The surface in question lies on the divalent-cation tolerance protein CutA from Halobacteria. It consists of helices and neighbouring loops, with many acidic side chains and some nonpolar ones. The binder is a nanobody, numbered sequentially along its chain rather than by an antibody scheme.

Target: MSPIAVSIGVPDEDDARELSRTLVEERIAAGTRTTSGLSHYRWAGSVHERTYWTVTAFTTSDQLDLLYELVDGMHDDDLPGITYTEIDASEAYLDWIDDGTGRDGD

Starting nanobody: QVQLVESGGGLVQAEGSLRLSCLVSGDVDLLDDVGWYRQAPGKQREFVARIFREDIRMYADSVRGRFTISKDNSKKTLYLQMGSLQPEDTAVYYCRLKDGGTYWGQGTQVTVSS

Backbone model:
Amino acid sequence: MSPIAVSIGVPDEDDARELSRTLVEERIAAGTRTTSGLSHYRWAGSVHERTYWTVTAFTTSDQLDLLYELVDGMHDDDLPGITYTEIDASEAYLDWIDDGTGRDGD
Amino acid sequence: QVQLVESGGGLVQAEGSLRLSCLVSGDVDLLDDVGWYRQAPGKQREFVARIFREDIRMYADSVRGRFTISKDNSKKTLYLQMGSLQPEDTAVYYCRLKDGGTYWGQGTQVTVSS
């Protein structure tokens, strides 16, 4: 299993908070970080500007399918802004990620 | 054809409790991705609670600790136990099933008086 950082964009603070809490509580991620900032993006033929929220989840690659399903259920019909990258870190930090992720039977 | 029918709504005083039910009928094997949403007048529909996979439960922060979602696969029924109800919980509550597509019930009104 590869250690990854997953970036998840959500449009409001309450959704970000609930996603962040659920990811850790359900052991889909070992930890999360939530930030907000100005976003520009093209959608439906126009460029939009809004404040957007990003939840960054530190997890392992075997959790991606579950994470996609969780996020899809939070938003009815939009393309979820989920990206991820393989990461490196100290051995202790990687162990912490591995120890904090994974559900029984995963 | 899949149908969802909510029941259990009504008028209740603040700090009271209600239990909502959602009966799922039609060609559905398991309730793998089911949830409750609500819509108050003049507001967009918002997430309340969800079960997906067998045992992952999510709650909106505003209801965590007060509401409990559960299901009975053999009865094809989804439940929402609502406790410590407040006037802010007043809304039409909808159940949702995600099973190849998205299916919604017609909703049940919950009204919490002060």
């Amino acid at each position: 299993m590869s250690p990854i950082a997953v970036s998840i964009g959500v449009p409001d603070e309450d959704d970000a908070r609930e996603l962040s809490r659920t990811l850790v509580e359900e052991r889909i991620a070992a930890g999360t970080r939530t930030t907000s900032g100005l976003s520009h993006y093209r959608w439906a033929g126009s460029v939009h500007e809004r404040t957007y929220w990003t939840v960054t989840a530190f997890t392992t690659s075997d959790q991606l399918d579950l994470l996609y399903e969780l996020v899809d259920g939070m938003h009815d019909d939009d393309l979820p802004g989920i990206t991820y990258t393989e990461i490196d870190a100290s051995e202790a930090y990687l162990d912490w990620i591995d120890d904090g992720t994974g559900r029984d039977g995963d | 054809q899949v149908q969802l029918v909510e029941s259990g709504g009504g008028l209740v005083q603040a700090e009271g409790s209600l239990r909502l039910s959602c009966l799922v009928s039609g060609d559905v094997d398991l309730l793998d991705d089911v949830g409750w949403y609500r819509q108050a007048p003049g507001k967009q529909r918002e997430f309340v609670a969800r079960i997906f996979r067998e045992d992952i439960r999510m709650y909106a922060d505003s209801v965590r600790g007060r509401f409990t979602i559960s299901k009975d696969n053999s009865k094809k029924t989804l439940y929402l136990q609502m406790g410590s109800l407040q006037p802010e919980d007043t809304a039409v509550y909808y159940c949702r099933l995600k099973d190849g597509g998205t299916y919604w019930g017609q909703g049940t009104q919950v009204t919490v008086s002060s």

All structures and outcomes here are computed, and none has been checked by experiment. Each mutant of the binder is compared with the reference, the best design so far.

## R50D

Problem: The starting design has no dependable pose, so its R50, in CDR2, has no known partners. What does reversing the charge with R50D do?

Solution: The predicted effect is negative, and the binder remains unplaced. Another carboxylate may suit an acidic target poorly, but no contacts confirm this.

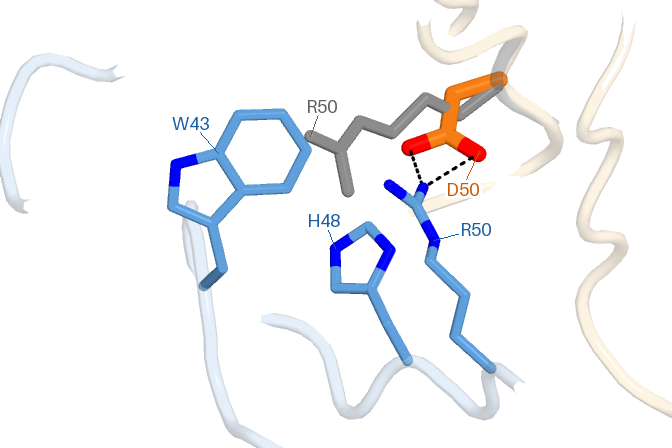
R50D near the target's own W43, H48 and R50, with the old binder laid onto the new pose (old side chain gray, new orange, target residues blue). The close-ups each come from a single predicted structure, whose polar contacts are dashed; the discussion ignores those that don't recur across predictions.

## R50H and R96F

Problem: Still without contacts to go on, what if R50H and, in CDR3, R96F replace two arginines with rings?

Solution: Predicted affinity falls, and no reliable pose emerges. The two mutations cannot be judged separately.

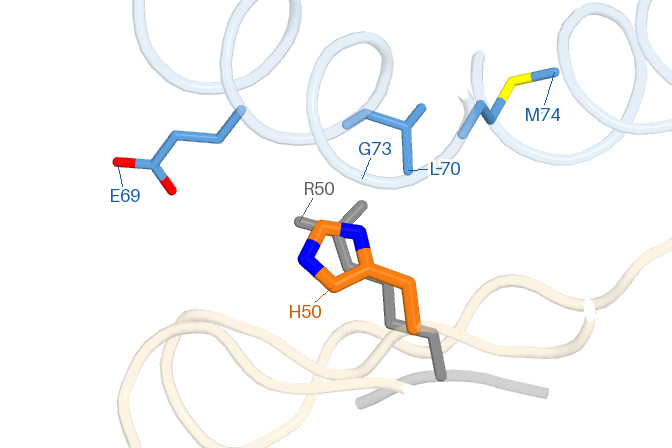
R50H with target E69, L70, G73 and M74.

## R53I and I56R

Problem: R53I and I56R exchange a charged and a nonpolar side chain in CDR2, neither with established partners. Does their order matter?

Solution: The modelled interaction gets weaker. Placement stays uncertain, so there is no structural explanation.

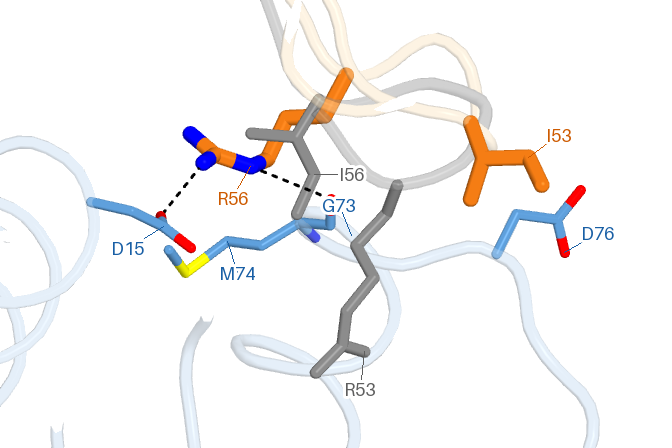
R53I and I56R with target D15, G73, M74 and D76, the old binder laid onto the new pose.

## R50F

Problem: R50F puts a nonpolar ring in place of the arginine, whose contacts remain unknown. What follows?

Solution: Predicted affinity rises, and this mutant becomes the reference. The binder now has a credible pose, with F50 against target L70 and G73. Glycine has no side chain, so it probably leaves a flat spot on the helix where a ring can lie.

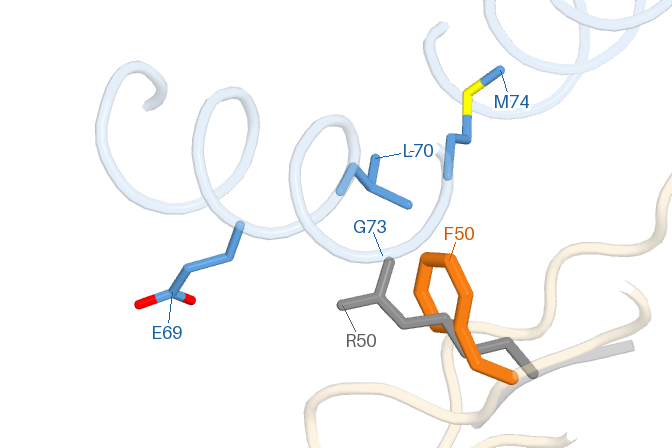
R50F with target E69, L70, G73 and M74.

## F50Y and K98Q

Problem: F50 rests on target L70 and G73, while K98 in CDR3 forms a salt bridge with target D72. How does F50Y with K98Q fare?

Solution: The modelled interaction gets much stronger, and both mutations are kept. Y50 stays on target G73, while Q98 only grazes target D72. The binder's F52 gains target G73 and leaves target L66, and its D33 and D55 approach like charges. A better seating of the rings may outweigh the lost salt bridge, but neither mutation can claim the credit alone.

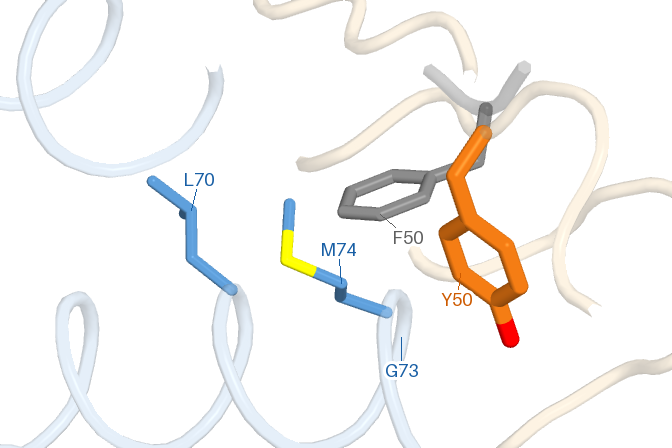
F50Y with target L70, G73 and M74.

## F52Y

Problem: F52 in CDR2 lies against target E69, L70 and G73. What happens when F52Y adds a hydroxyl here too?

Solution: Predicted affinity falls sharply, and the pose becomes unreliable. The ring probably sits where a hydroxyl finds neither room nor a hydrogen-bond partner.

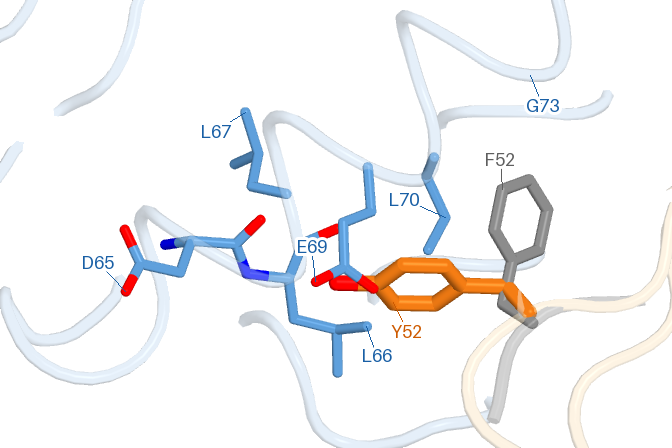
F52Y laid onto the earlier pose, with target D65, L66, L67, E69, L70 and G73.

## D33N and M58T

Problem: D33 in CDR1 sits near the like charges of target E69 and D72. M58 in CDR2 touches target E18, T22, L70 and M74. What do D33N and M58T do together?

Solution: The predicted effect is strongly negative. N33 brushes both acids, and T58 hydrogen-bonds to target T22 and keeps L70 and M74, but loses E18. Methionine's lost reach may cost more than neutralising D33 returns, though this pair cannot establish that.

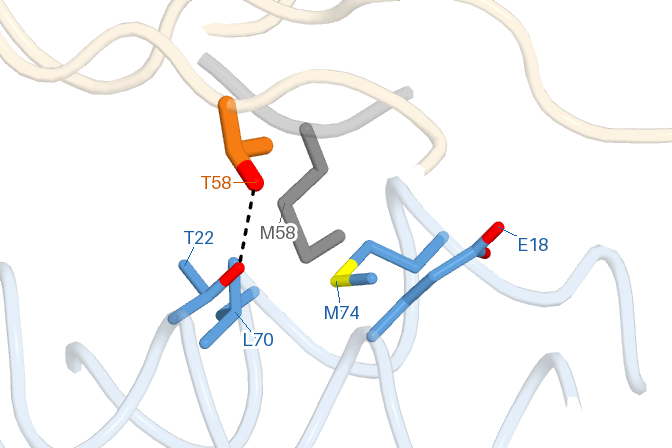
M58T with target E18, T22, L70 and M74.

## D33N and D99R

Problem: D33 still faces target E69 and D72, and D99 in CDR3 has no lasting target contact. What if D33N comes with D99R instead?

Solution: The predicted effect is positive, giving a new reference. N33 lightly touches target E69, R99 finds no steady partner, and the binder's Q98 settles against target D72. Both mutations make the binder less negative, which plausibly eases repulsion from this acidic surface.

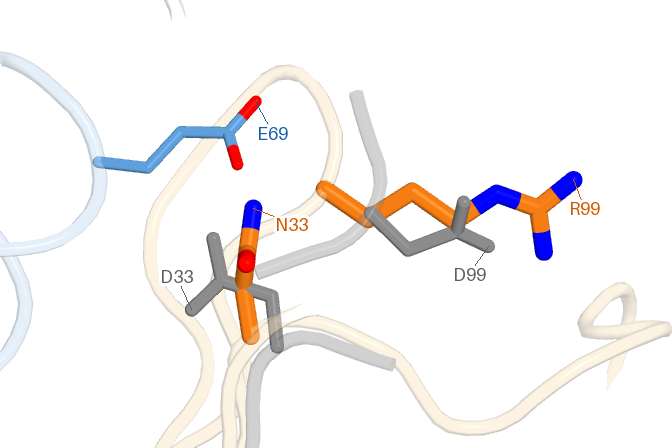
D33N and D99R with target E69.

## F52Y with N33 and R99 present

Problem: In this reference, F52 again touches target E69, L70 and G73. Does F52Y behave differently now?

Solution: The modelled interaction gets far weaker, again without a trustworthy pose. The same result in two backgrounds suggests that the hydroxyl itself is the obstacle.

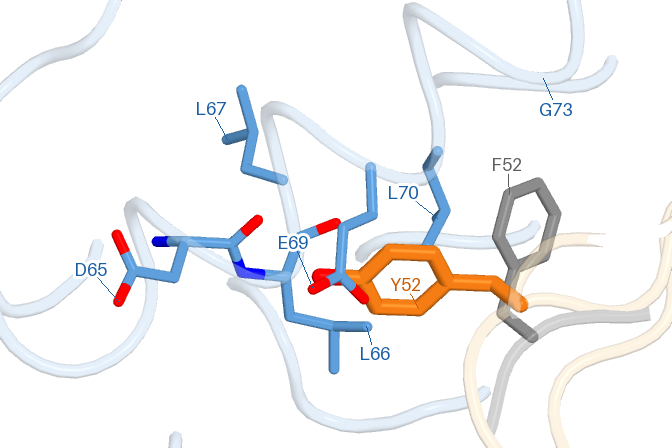
F52Y laid onto the earlier pose, with target D65, L66, L67, E69, L70 and G73.

## M58T

Problem: M58 spans target E18, T22, L70 and M74. What does M58T do by itself?

Solution: Predicted affinity falls steeply. T58 holds only target T22 and L70. The binder's F52 shifts from target G73 to L66, and its F47 and D61 pick up target G73 and R21, respectively. A long, flexible side chain seems necessary to fill the space between the helices, so M58T could also account for the earlier loss alongside D33N.

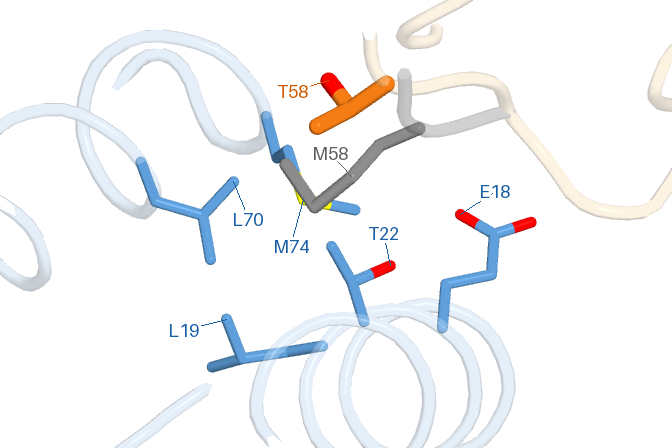
M58T with target E18, L19, T22, L70 and M74.

## Y50F and R53T

Problem: Y50 covers target G73, and R53 leans on target L66 while forming a salt bridge with E69. What comes of Y50F with R53T?

Solution: The predicted effect is heavily negative, and the binder can no longer be placed with confidence. F50 supported a pose earlier, so suspicion falls on threonine, which lacks arginine's charge and reach. The missing hydroxyl at position 50 may also contribute.

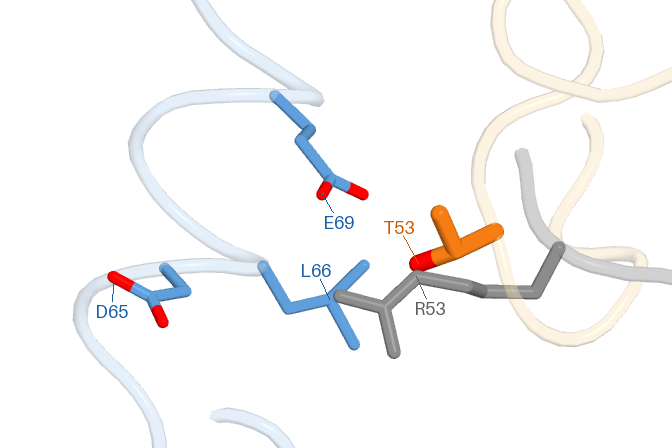
R53T laid onto the earlier pose, with target D65, L66 and E69.

## D32N and Y59F

Problem: D32 in CDR1 has no persistent target contact, and Y59 in CDR2 hydrogen-bonds through its backbone to target E18. How do D32N and Y59F compare with the reference?

Solution: The modelled interaction gets stronger, and both mutations carry forward. N32 has no steady partner either, and F59 keeps the backbone bond. These contacts do not explain the gain, although shedding another negative charge may help at a distance.

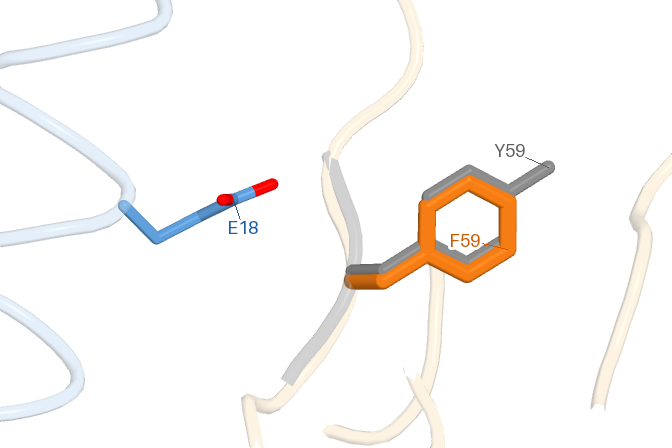
Y59F with target E18.

## I56G and R57I

Problem: In CDR2, I56 nestles against target E26, L66 and R103, while R57 skims target E18 and T22. What is the effect of I56G with R57I?

Solution: Predicted affinity falls a long way. G56 retains only a faint contact with target E26, and I57 grazes target E18 and R21. The binder's F52 gains target E26, I28 and L66, while its N33 and Y37 lose hydrogen bonds. Removing the isoleucine probably leaves a gap that unsettles the interface, though R57I also removes a positive charge.

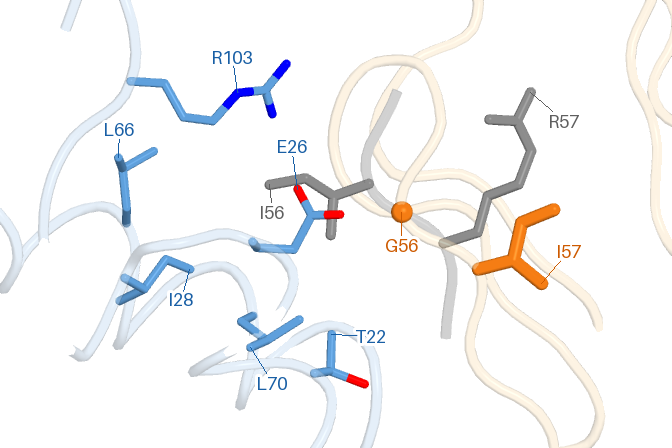
I56G and R57I with target T22, E26, I28, L66, L70 and R103.

## Q98F

Problem: Q98 lies against target D72 and hydrogen-bonds to it. How does the larger ring of Q98F fare?

Solution: The modelled interaction gets much weaker. F98 hardly reaches target D72, the binder's N33 loses its hydrogen bond to target E69, and its R96 no longer rests against target D76. This acidic edge seems to prefer a hydrogen-bond donor, which phenylalanine's side chain cannot supply.

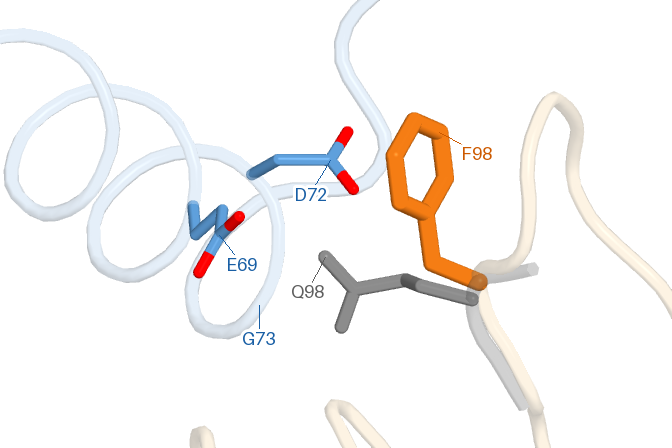
Q98F with target E69, D72 and G73.

## N33D and F59Y

Problem: N33 touches and hydrogen-bonds to target E69, and the backbone of F59 bonds to target E18. What if N33D and F59Y restore the starting residues?

Solution: The predicted effect is negative, and large. Y59 keeps the backbone bond, but D33 confronts target E69 with a like charge. The binder's Q98 also loses target D72, and its M58 loses target L19. Repulsion at position 33 is the likelier cause, although it is not isolated.

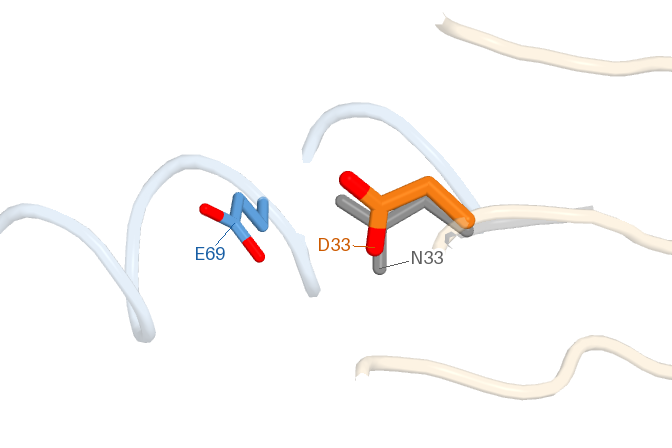
N33D with target E69.

## Y50G

Problem: Y50 lies against target G73. What happens when Y50G removes the side chain?

Solution: Predicted affinity falls markedly. G50 makes no stable contact, and although the binder's F47 moves onto target G73, its N33, M58 and Q98 all lose interactions. The ring probably both covers the glycine and steadies the surrounding interface.

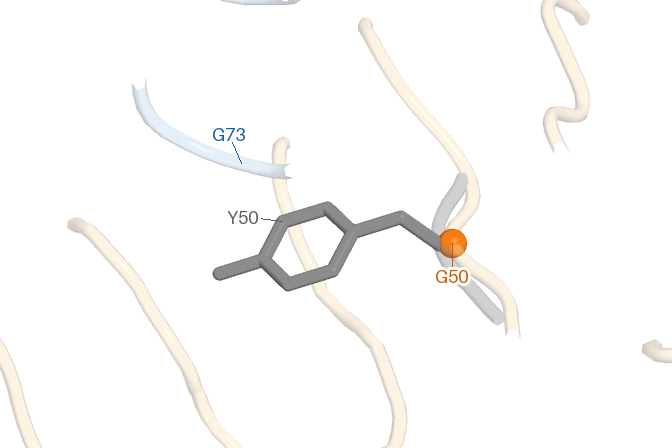
Y50G with target G73.

## The resulting design

The best design overall is the reference obtained with D32N and Y59F: QVQLVESGGGLVQAEGSLRLSCLVSGDVDLLNNVGWYRQAPGKQREFVAYIFREDIRMFADSVRGRFTISKDNSKKTLYLQMGSLQPEDTAVYYCRLQRGGTYWGQGTQVTVSS

It differs from the start by D32N, D33N, R50Y, Y59F, K98Q and D99R. Its modelled interaction is far stronger, and its interface is predicted with confidence.

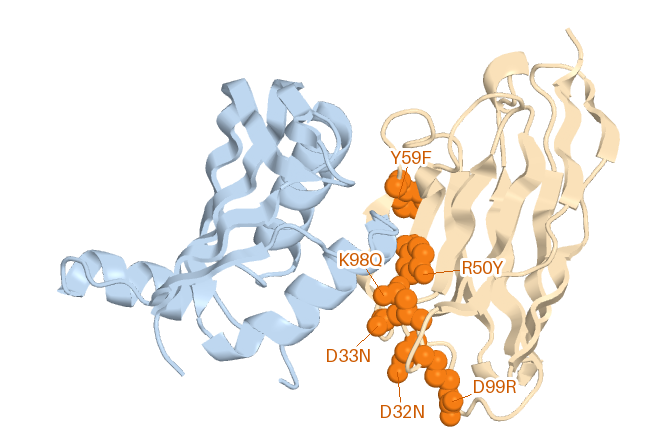
The whole final complex, with the target pale blue, the binder pale orange and the side chains that differ from the start as orange spheres.

## What this target wants

The predictions favor a nonpolar core supplied by CDR2. Binder position 50 wants a large, uncharged ring over target G73, and position 52 wants phenylalanine against target E69, L70 and G73. The long M58 reaches target L19, T22, L70 and M74, while I56 appears to supply useful bulk beside target L66.

Around that core, they favor neutral donors and positive charges facing the acids: binder N33 and R53 at target E69, Q98 at target D72, and R96 at target D72 and D76. The framework's Y37 hydrogen-bonds to the target backbone from G73 to D76, and binder D55 and R64 pair with target R103 and E18, respectively, though these three binder positions are never varied.

The predictions argue against a hydroxyl on the ring at 52, glycine at 50, threonine at 58 and phenylalanine at 98. With less certainty, since these changes come in pairs, they also discourage shortening 53 or 56 and placing an acid at 33.